# Side-chain requirements of a minibinder for an anti-sigma factor antagonist

The target was an anti-sigma factor antagonist from Micromonosporaceae. Its binding site lay across a largely hydrophobic helical surface and the neighbouring loops, with polar and charged residues at the margins.

Target sequence: MKGPPSAPTPSPFTPLTGSDTMQVSVAHRPPNTAVLTLRGSLDIDTAPALRANLRRLVERPAPHVVVDVAGLDFVDSMGIGVLVTGHSRAMEHNGWVRLAGPSSFLRRLLDTLGLGEHLELYPDVDAAIAGAGTGTAQA

Starting design, an 87-residue minibinder: SEEREERRRRRRAARRLIREGREEVEELLREVSDERDRRFIRRQFRGLEQIILDLAETGGVELDSDASDLREFLEIALAYARAYYRR

Modelled complex:
């Protein structure tokens, strides 16, 4: 049990500790799907790493990319930008980017921008690969 | 040239949305005194600007938003960041 942190300092500054890293791992699911798994925070400090991974994947013929965001503790407009732009680039190459495991906050942010009908959301990776298990996300 | 004309139209709409959104940001900032929150809001708006500009270039995903939606996004994002960073 940790000591009593509550008394003197109300804000051990989360910006100093809370967004230190994001882990990105890539797995390939035959025949043609890449799965990016994210953990940590997706923001201005970590978005470049995701952008680099996505760019390599979506600038190929017919790219199928699932981004598993269930392990994200935080996401903001910088992170959303990388995801949406990656999907837009994938579509230029006749592919897609789909999200697996988005939080209710991420869904709400996407809906506020009117992006929920374009960026497909699935409860988990297997559903995203299959394109099944979400209401009207399959068009 | 039909594609170029459509891209020009999207760019003009994007610039208008960003201009109107910036006005909303200045109004929101008048209501927010905490300097960390103000920096967060400005940073988020820069991210929104990039989204708007990138989508105008590609045209595959259309952003169906106006400036009030951008403000709402910023308010939701700020509430979320406060819960995450200031626990």
């Amino acid at each position: 049990m940790k000591g009593p942190p509550s008394a003197p300092t109300p804000s051990p500054f989360t910006p100093l500790t809370g967004s230190d890293t994001m882990q990105v791992s890539v797995a390939h699911r035959p025949p043609n799907t890449a799965v990016l798994t994210l953990r940590g925070s997706l923001d201005i400090d970590t978005a470049p790493a995701l952008r680099a991974n996505l760019r390599r994947l979506v600038e190929r013929p017919a790219p199928h990319v699932v981004v598993d965001v269930a392990g994200l503790d935080f996401v903001d407009s910088m992170g959303i930008g990388v995801l949406v732009t990656g999907h837009s680039r994938a579509m230029e190459h006749n592919g897609w980017v789909r999200l697996a495991g988005p939080s209710s906050f991420l869904r709400r942010l996407l809906d506020t921008l009117g992006l929920g009908e374009h960026l497909e959301l699935y409860p988990d990776v297997d559903a995203a690969i299959a394109g099944a298990g979400t209401g009207t996300a399959q068009a | 040239s039909e594609e170029r004309e459509e891209r020009r139209r999207r760019r003009r709409a994007a610039r208008r949305l960003i201009r109107e959104g910036r006005e909303e940001v200045e109004e929101l900032l008048r209501e927010v005194s905490d300097e960390r929150d103000r920096r967060f809001i400005r940073r988020q708006f820069r991210g929104l600007e990039q989204i708007i500009l990138d989508l105008a270039e590609t045209g595959g995903v259309e952003l169906d938003s106006d400036a009030s939606d951008l403000r709402e996004f910023l308010e939701i994002a700020l509430a979320y960041a406060r819960a995450y960073y200031r626990r």

The starting binder met the target through its second and third helices and the loop between them. Its second helix ran from Ile44 and Phe74 of the target, past Ser77, to Ser88, while its third helix reached Phe74, Phe105, Leu109 and Leu113. At each step, mutations were made in the best design so far, called the template, and the variant was compared with it. All structures and binding outcomes were computed predictions, and none was tested experimentally.

## 1. L63V, E72G and R86Y

With L63V, E72G and R86Y applied, binding was predicted to be greatly reduced. The binder's Leu63 had rested against the target's Leu113 and Leu115, whereas valine only grazed Leu113. Gly72 gave up most of the contact with the target's Thr112, and position 86 made no lasting contact before or after. Glycine may also have destabilized the third helix, but the individual effects could not be separated.

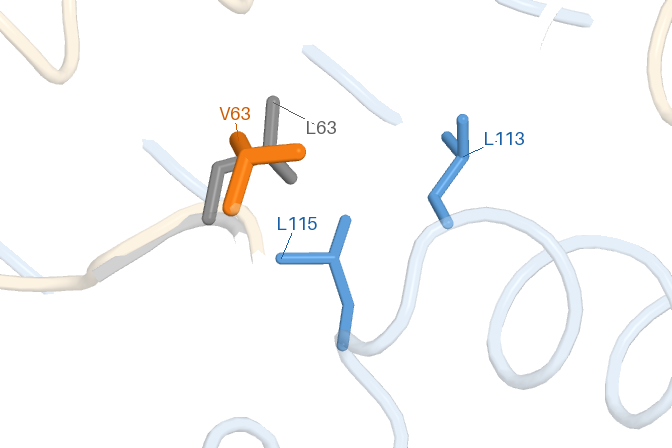
L63V beside the target's Leu113 and Leu115, with the old side chain in gray, the new one in orange and target residues in blue. Throughout, dashed lines are the polar contacts of just the one model drawn; only those that persist from model to model count as bonds in the text.

## 2. L70F, F73Y and I76F

The variant with L70F, F73Y and I76F was predicted to bind about as strongly as the template. Phe70 reached the target's Leu113 more fully than leucine had, and Phe76 added contact with Phe105. Tyr73 hydrogen-bonded to the target's Ser77 backbone but lost contact with Ile80. Gains and losses may have cancelled, and the starting design remained the template.

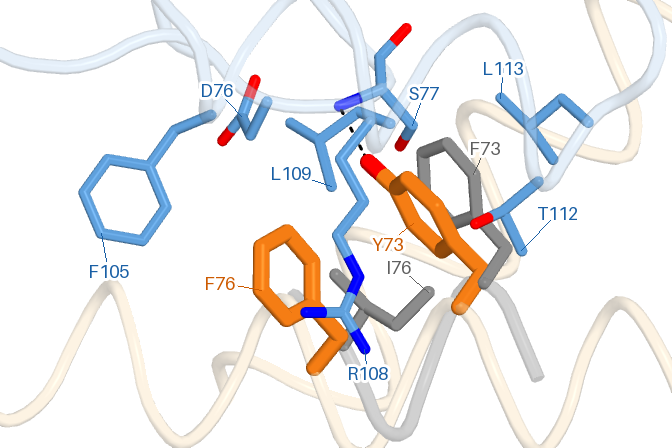
F73Y and I76F among the target's Ser77, Phe105, Arg108, Leu109 and Leu113.

## 3. T58K, D69Y and F73Q

Predicted binding with T58K, D69Y and F73Q worsened sharply, and no reliable complex was obtained. In the template, Phe73 had lain against the target's Ile80, Leu109 and Leu113, a nonpolar patch that glutamine would be expected to suit poorly. T58K also replaced a hydrogen-bond partner of the target's Ser88, while Asp69 had only brushed Thr112.

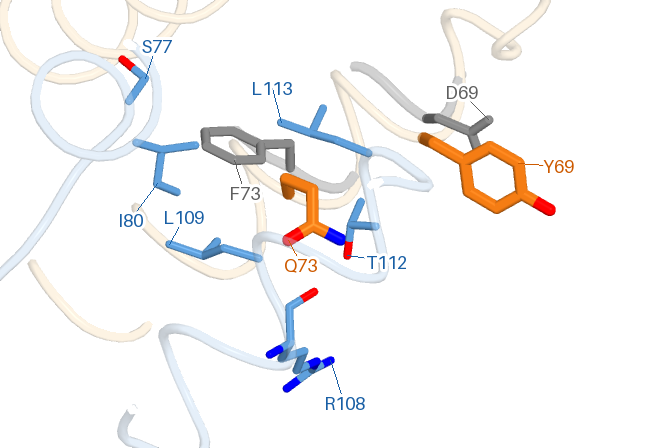
F73Q and D69Y overlaid on the template's pose, near the target's Ile80, Leu109, Thr112 and Leu113.

## 4. G47A, L63I and Y80E

The effect of G47A, L63I and Y80E on predicted binding was favorable, and this variant became the template. Ala47 settled against the target's Ser77 and Met78, which glycine had hardly reached. Ile63 made looser contact with Leu113 and Leu115 than leucine had. Glu80 stayed against the target's Phe74 and Phe105 but lost tyrosine's hydrogen bond to the Asp73 backbone. Alanine, which adds a methyl group and favors a helix, was a plausible source of the gain, although it was not tested alone.

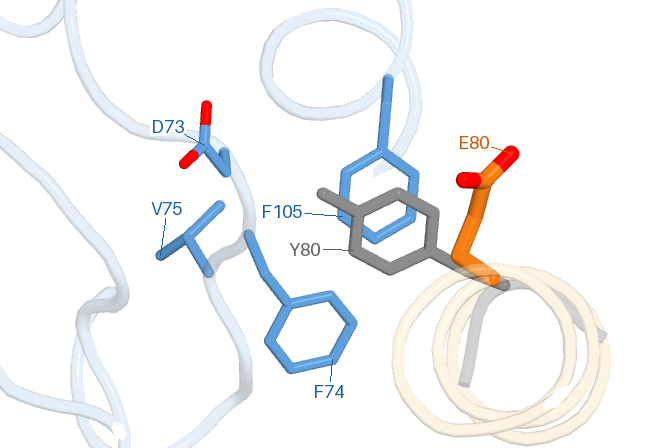
Y80E beside the target's Asp73, Phe74 and Phe105.

## 5. R43Q, E62R and E80H

Carrying R43Q, E62R and E80H, the binder formed a modelled interaction that roughly matched the template's, and the mutations were not kept. Gln43 still touched the target's Ile44, and His80 still touched Phe74 and Phe105. Position 62 bonded to the target's His118 through its backbone, which probably explained why reversing its charge was tolerated. New contacts with the target's Pro12, Phe13 and Pro15 brought no evident benefit.

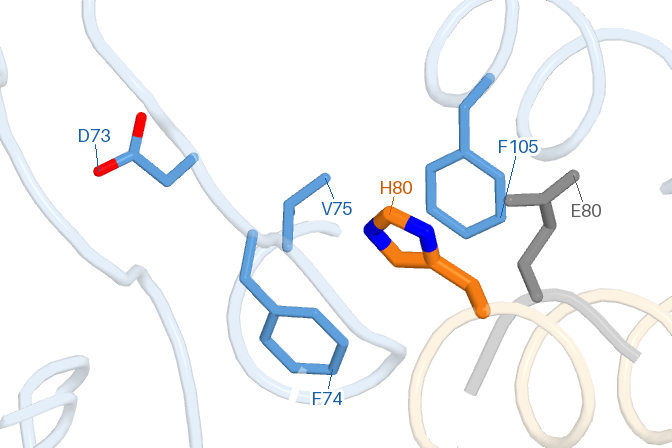
E80H beside the target's Phe74 and Phe105.

## 6. Q44D, L55R and Y85E

With Q44D, L55R and Y85E applied, predicted binding was severely reduced, and the binder could not be placed with confidence. Its Gln44 had hydrogen-bonded to the target's Asp76 and Ser77, so aspartate would bring a negative charge close to another. The other mutations put charges where Leu55 had covered the target's Val84 and where Tyr85 had met Phe74 and Asp43. Any of them could have contributed.

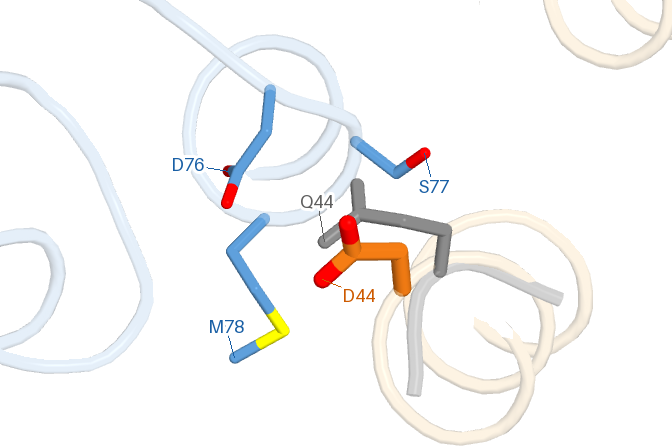
Q44D overlaid on the template's pose, near the target's Asp76, Ser77 and Met78.

## 7. Y84E

The Y84E variant was predicted to bind more weakly than the template. Tyr84 had hydrogen-bonded to the target's Ser41 and lain against Asp73 and Phe74, whereas glutamate kept only the Phe74 contact. The loss was attributable to this position, probably because the ring covered more of the target's loops and a carboxylate was a poor neighbour for Asp73.

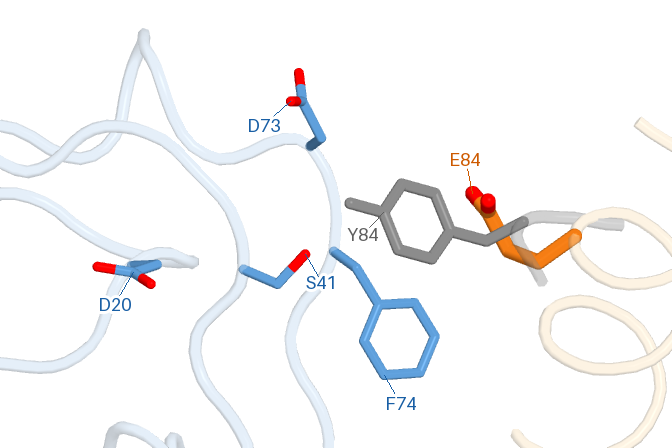
Y84E beside the target's Ser41, Asp73 and Phe74.

## 8. D34Y, Q44Y and A47H

Predicted binding with D34Y, Q44Y and A47H deteriorated greatly, leaving no dependable pose. Asp34 had made no persistent contact, so the other mutations were the likelier causes. Tyrosine removed the amide that had bonded to the target's Asp76 and Ser77, and histidine placed a ring where a methyl group had fitted against Ser77 and Met78.

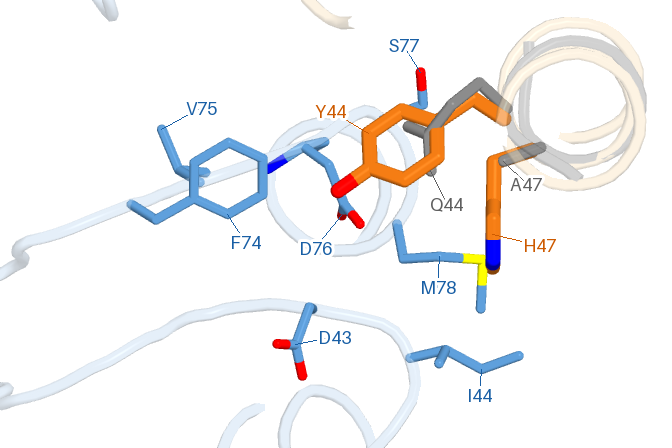
Q44Y and A47H overlaid on the template's pose, near the target's Asp76, Ser77 and Met78.

## 9. I52Y

The effect of I52Y on predicted binding was essentially neutral, and the template was retained. Ile52 had not steadily engaged the target, whereas tyrosine hydrogen-bonded to the backbone of Leu113. Meanwhile, the binder's Thr58 and Val61 lost their contacts with the target's Ser88. An added hydrogen bond thus did not guarantee a better interface.

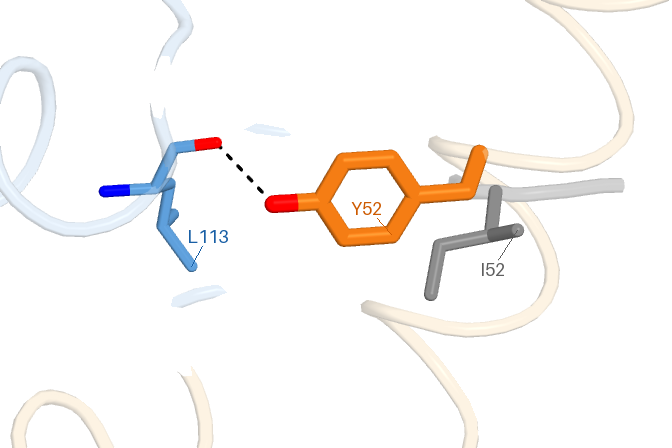
I52Y beside the target's Leu113.

## 10. I76F

Carrying I76F alone, the binder formed a modelled interaction far weaker than the template's. Ile76 had fitted against the target's Phe105, Arg108 and Leu109. Phenylalanine lost Leu109, the binder shifted, and contacts with Ser88 disappeared. The same mutation had been tolerated in step 2, alongside L70F and F73Y in the starting design, which suggested that room for the ring depended on the surrounding binder residues.

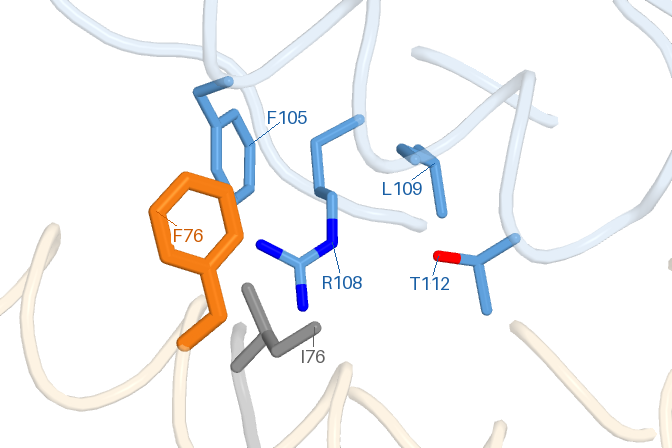
I76F among the target's Phe105, Arg108, Leu109 and Thr112.

## 11. I51G, D64N and A81Y

With I51G, D64N and A81Y applied, binding was expected to be much reduced. Ile51 had covered the target's Ile80 and Gly81, and glycine left them without that partner. Tyr81 failed to keep alanine's contact with the target's Phe74, while position 64 remained marginal. The lost nonpolar packing offered a likely explanation, without singling out one mutation.

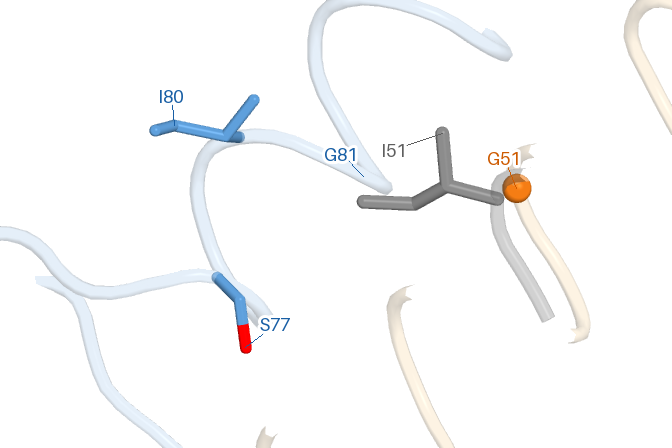
I51G beside the target's Ser77, Ile80 and Gly81.

## 12. V61K

The V61K variant was predicted to bind more strongly than the template, and replaced it. Val61 had lain against the target's Ser88 and His118, whereas lysine reached Glu117. A long, positively charged side chain probably suited this acidic edge of the site. The gain came despite the loss of Leu48's contact with the target's Leu113 and Thr58's hydrogen bond to Ser88.

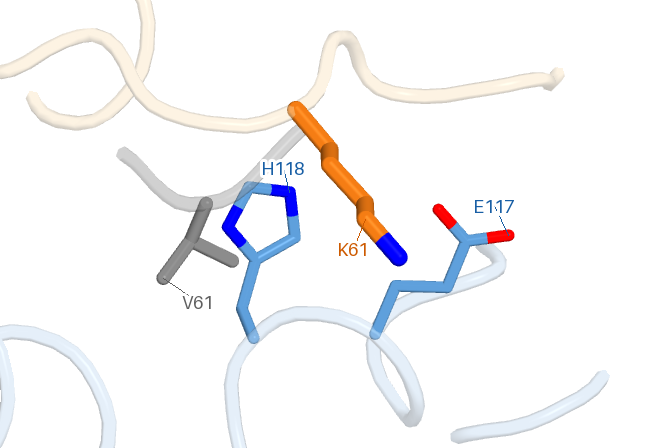
V61K near the target's Glu117 and His118, with the earlier binder overlaid on the variant's pose.

## 13. R7K, D54H and A77L

Predicted binding with R7K, D54H and A77L improved, and all were carried into the next template. Ala77 had scarcely reached the target's Phe105 and Leu109, but leucine packed against both, as well as Phe74 and Asp76, apparently filling a largely nonpolar gap. His54 exchanged aspartate's hydrogen bond to the target's Thr85 for one to Ser88 and rested against both residues. Position 7 stayed out of the interface, so the gain probably arose at 54, 77 or both.

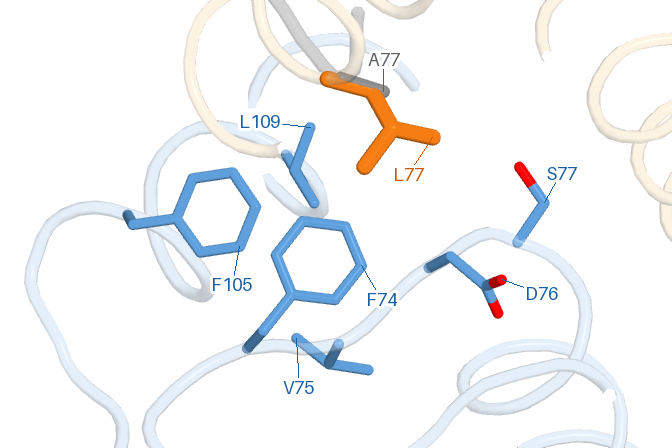
A77L among the target's Phe74, Asp76, Phe105 and Leu109.

## 14. S65V, F73Q and I76E

The effect of S65V, F73Q and I76E on predicted binding was detrimental. Gln73 hydrogen-bonded to the target's Thr112 and the Leu109 backbone, Glu76 formed a salt bridge with Arg108, and Val65 packed against Thr112. However, position 73 lost the target's Ile80 and Leu113, and position 76 lost Leu109. The new polar bonds apparently did not repay the lost hydrophobic packing.

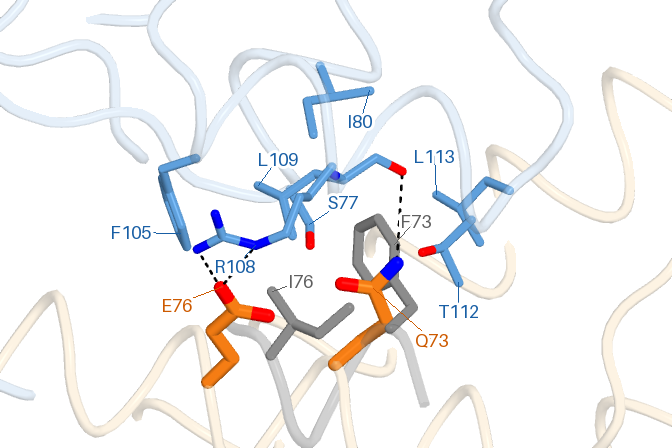
F73Q and I76E among the target's Ile80, Arg108, Leu109, Thr112 and Leu113.

## 15. Q44K

Carrying Q44K, the binder was predicted to interact far more weakly than the template, and no credible pose emerged. Gln44 had bonded to the target's Asp76 and to both the side chain and backbone of Ser77. Lysine complements an aspartate in charge, but it is longer than glutamine and cannot accept hydrogen bonds. This isolated mutation suggested that the amide's geometry mattered more than charge attraction.

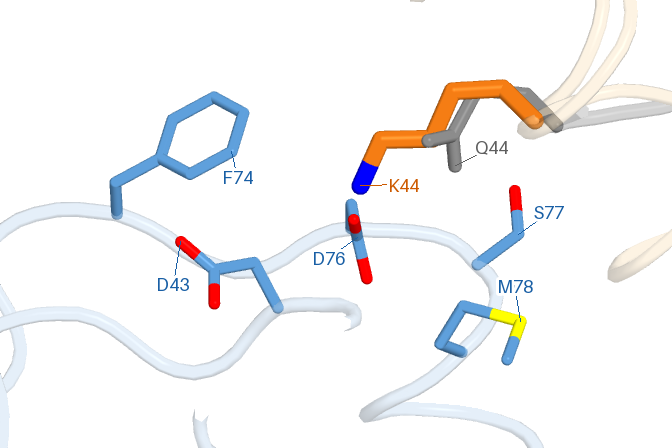
Q44K overlaid on the template's pose, near the target's Asp76 and Ser77.

## 16. Q44W, E72I and L77Y

With Q44W, E72I and L77Y applied, predicted binding fell steeply, and the binder's placement was uncertain. Tryptophan again removed the amide facing the target's Asp76 and Ser77, which might have been enough to explain the result. Tyr77 may also have crowded the space between the target's Phe74 and Phe105. The effect of Ile72, at a position that had touched Thr112, was unresolved.

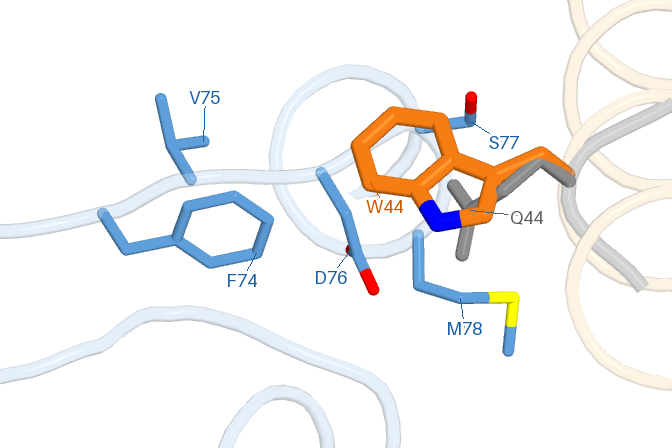
Q44W overlaid on the template's pose, near the target's Phe74, Asp76 and Ser77.

## 17. L48E

The L48E variant was predicted to bind much more weakly than the template. Leu48 had rested against the target's Ser77. Glutamate hydrogen-bonded to that serine, but the binder adopted a different pose. A charge beside the nonpolar centre of the interface was probably too costly to bury in the original arrangement.

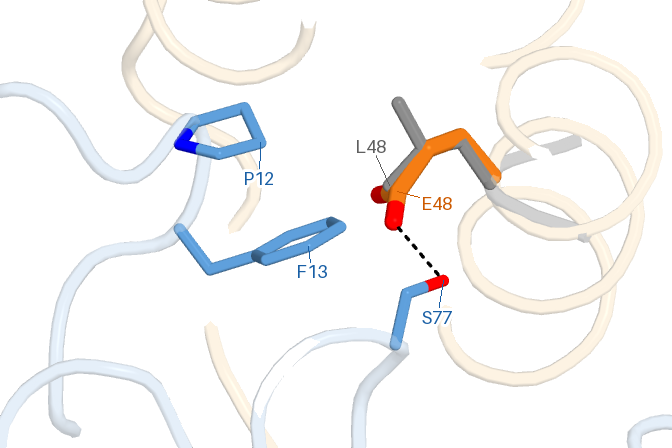
L48E near the target's Pro12, Phe13 and Ser77, with the earlier binder overlaid on the variant's pose.

## 18. A47Q, I51K and I63F

Predicted binding with A47Q, I51K and I63F worsened greatly, and no trustworthy complex was found. Glutamine enlarged the residue facing the target's Ser77 and Met78, and lysine introduced a charge over Ile80 and Gly81. Either could have disturbed the close approach of the second helix. Ile63 had only skimmed the target's Leu113, and the contribution of its replacement was unknown.

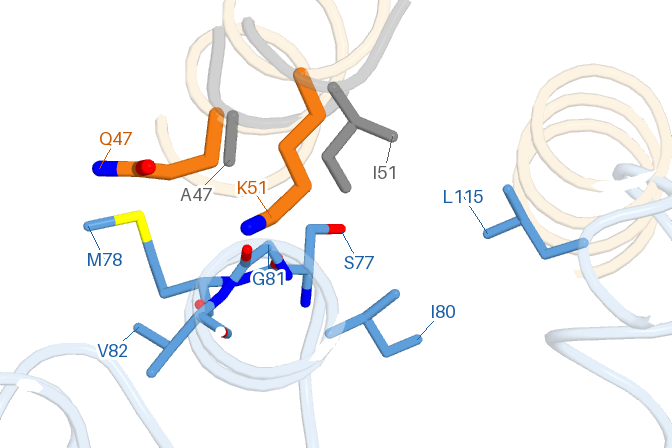
I51K and A47Q overlaid on the template's pose, near the target's Ser77, Met78, Ile80 and Gly81.

## 19. A47Y, I51V and L55M

The effect of A47Y, I51V and L55M on predicted binding was strongly detrimental, again without a reliable pose. Valine shortened the side chain covering the target's Ile80 and Gly81, and methionine replaced the leucine on Val84 and His118. Both changes were conservative, so crowding of the target's Ser77 and Met78 by Tyr47 was the likeliest, though unconfirmed, cause.

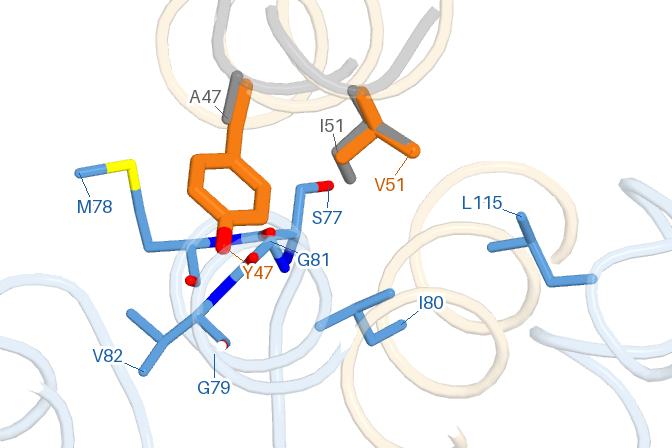
A47Y and I51V overlaid on the template's pose, near the target's Ser77, Met78, Ile80 and Gly81.

## The best design and the preferences of the target

The best design was the template established in step 13, carrying R7K, G47A, D54H, V61K, L63I, A77L and Y80E. Its interface was modelled with confidence, and its predicted binding was far better than that of the starting design.

Final sequence: SEEREEKRRRRRAARRLIREGREEVEELLREVSDERDRRFIRRQFRALEQIILHLAETGGKEIDSDASDLREFLEILLAEARAYYRR

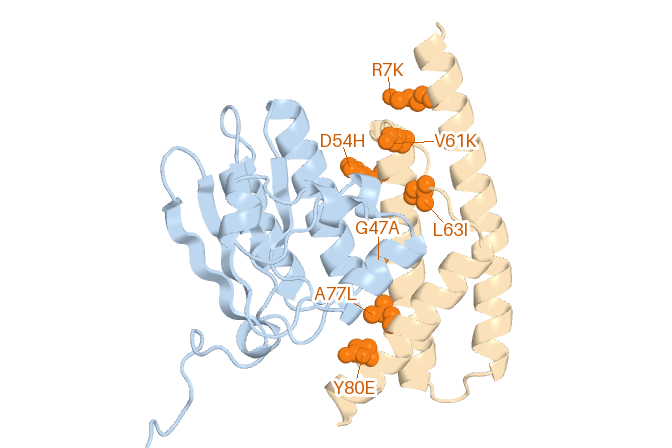
The final complex, with the target in pale blue, the binder in pale orange and side chains that differ from the start as orange spheres.

The predictions favored a hydrophobic centre on the binder, with Leu48 beside the target's Ser77, Ile51 over Ile80 and Gly81, and Leu55 on Val84. On the third helix, they favored an aromatic residue at 73, with Ile76 and Leu77, to cover the target's Leu109, Leu113 and Phe105. Alanine suited the close approach of position 47 to Ser77 and Met78. Apart from Leu48 and Ile76, these preferences rested on combined mutations.

Among the binder's polar residues, the predictions favored Gln44 facing the target's Asp76 and Ser77, Lys61 in a salt bridge with Glu117, and Tyr84 against Ser41, Asp73 and Phe74. His54 beside Thr85 and Ser88 had less direct support, and positions 43, 52, 62 and 80 tolerated change. The predictions argued against replacing Gln44, enlarging Ala47, placing glutamate at 48 or 84, introducing Phe76 on its own, or trading central hydrophobic packing for additional polar bonds.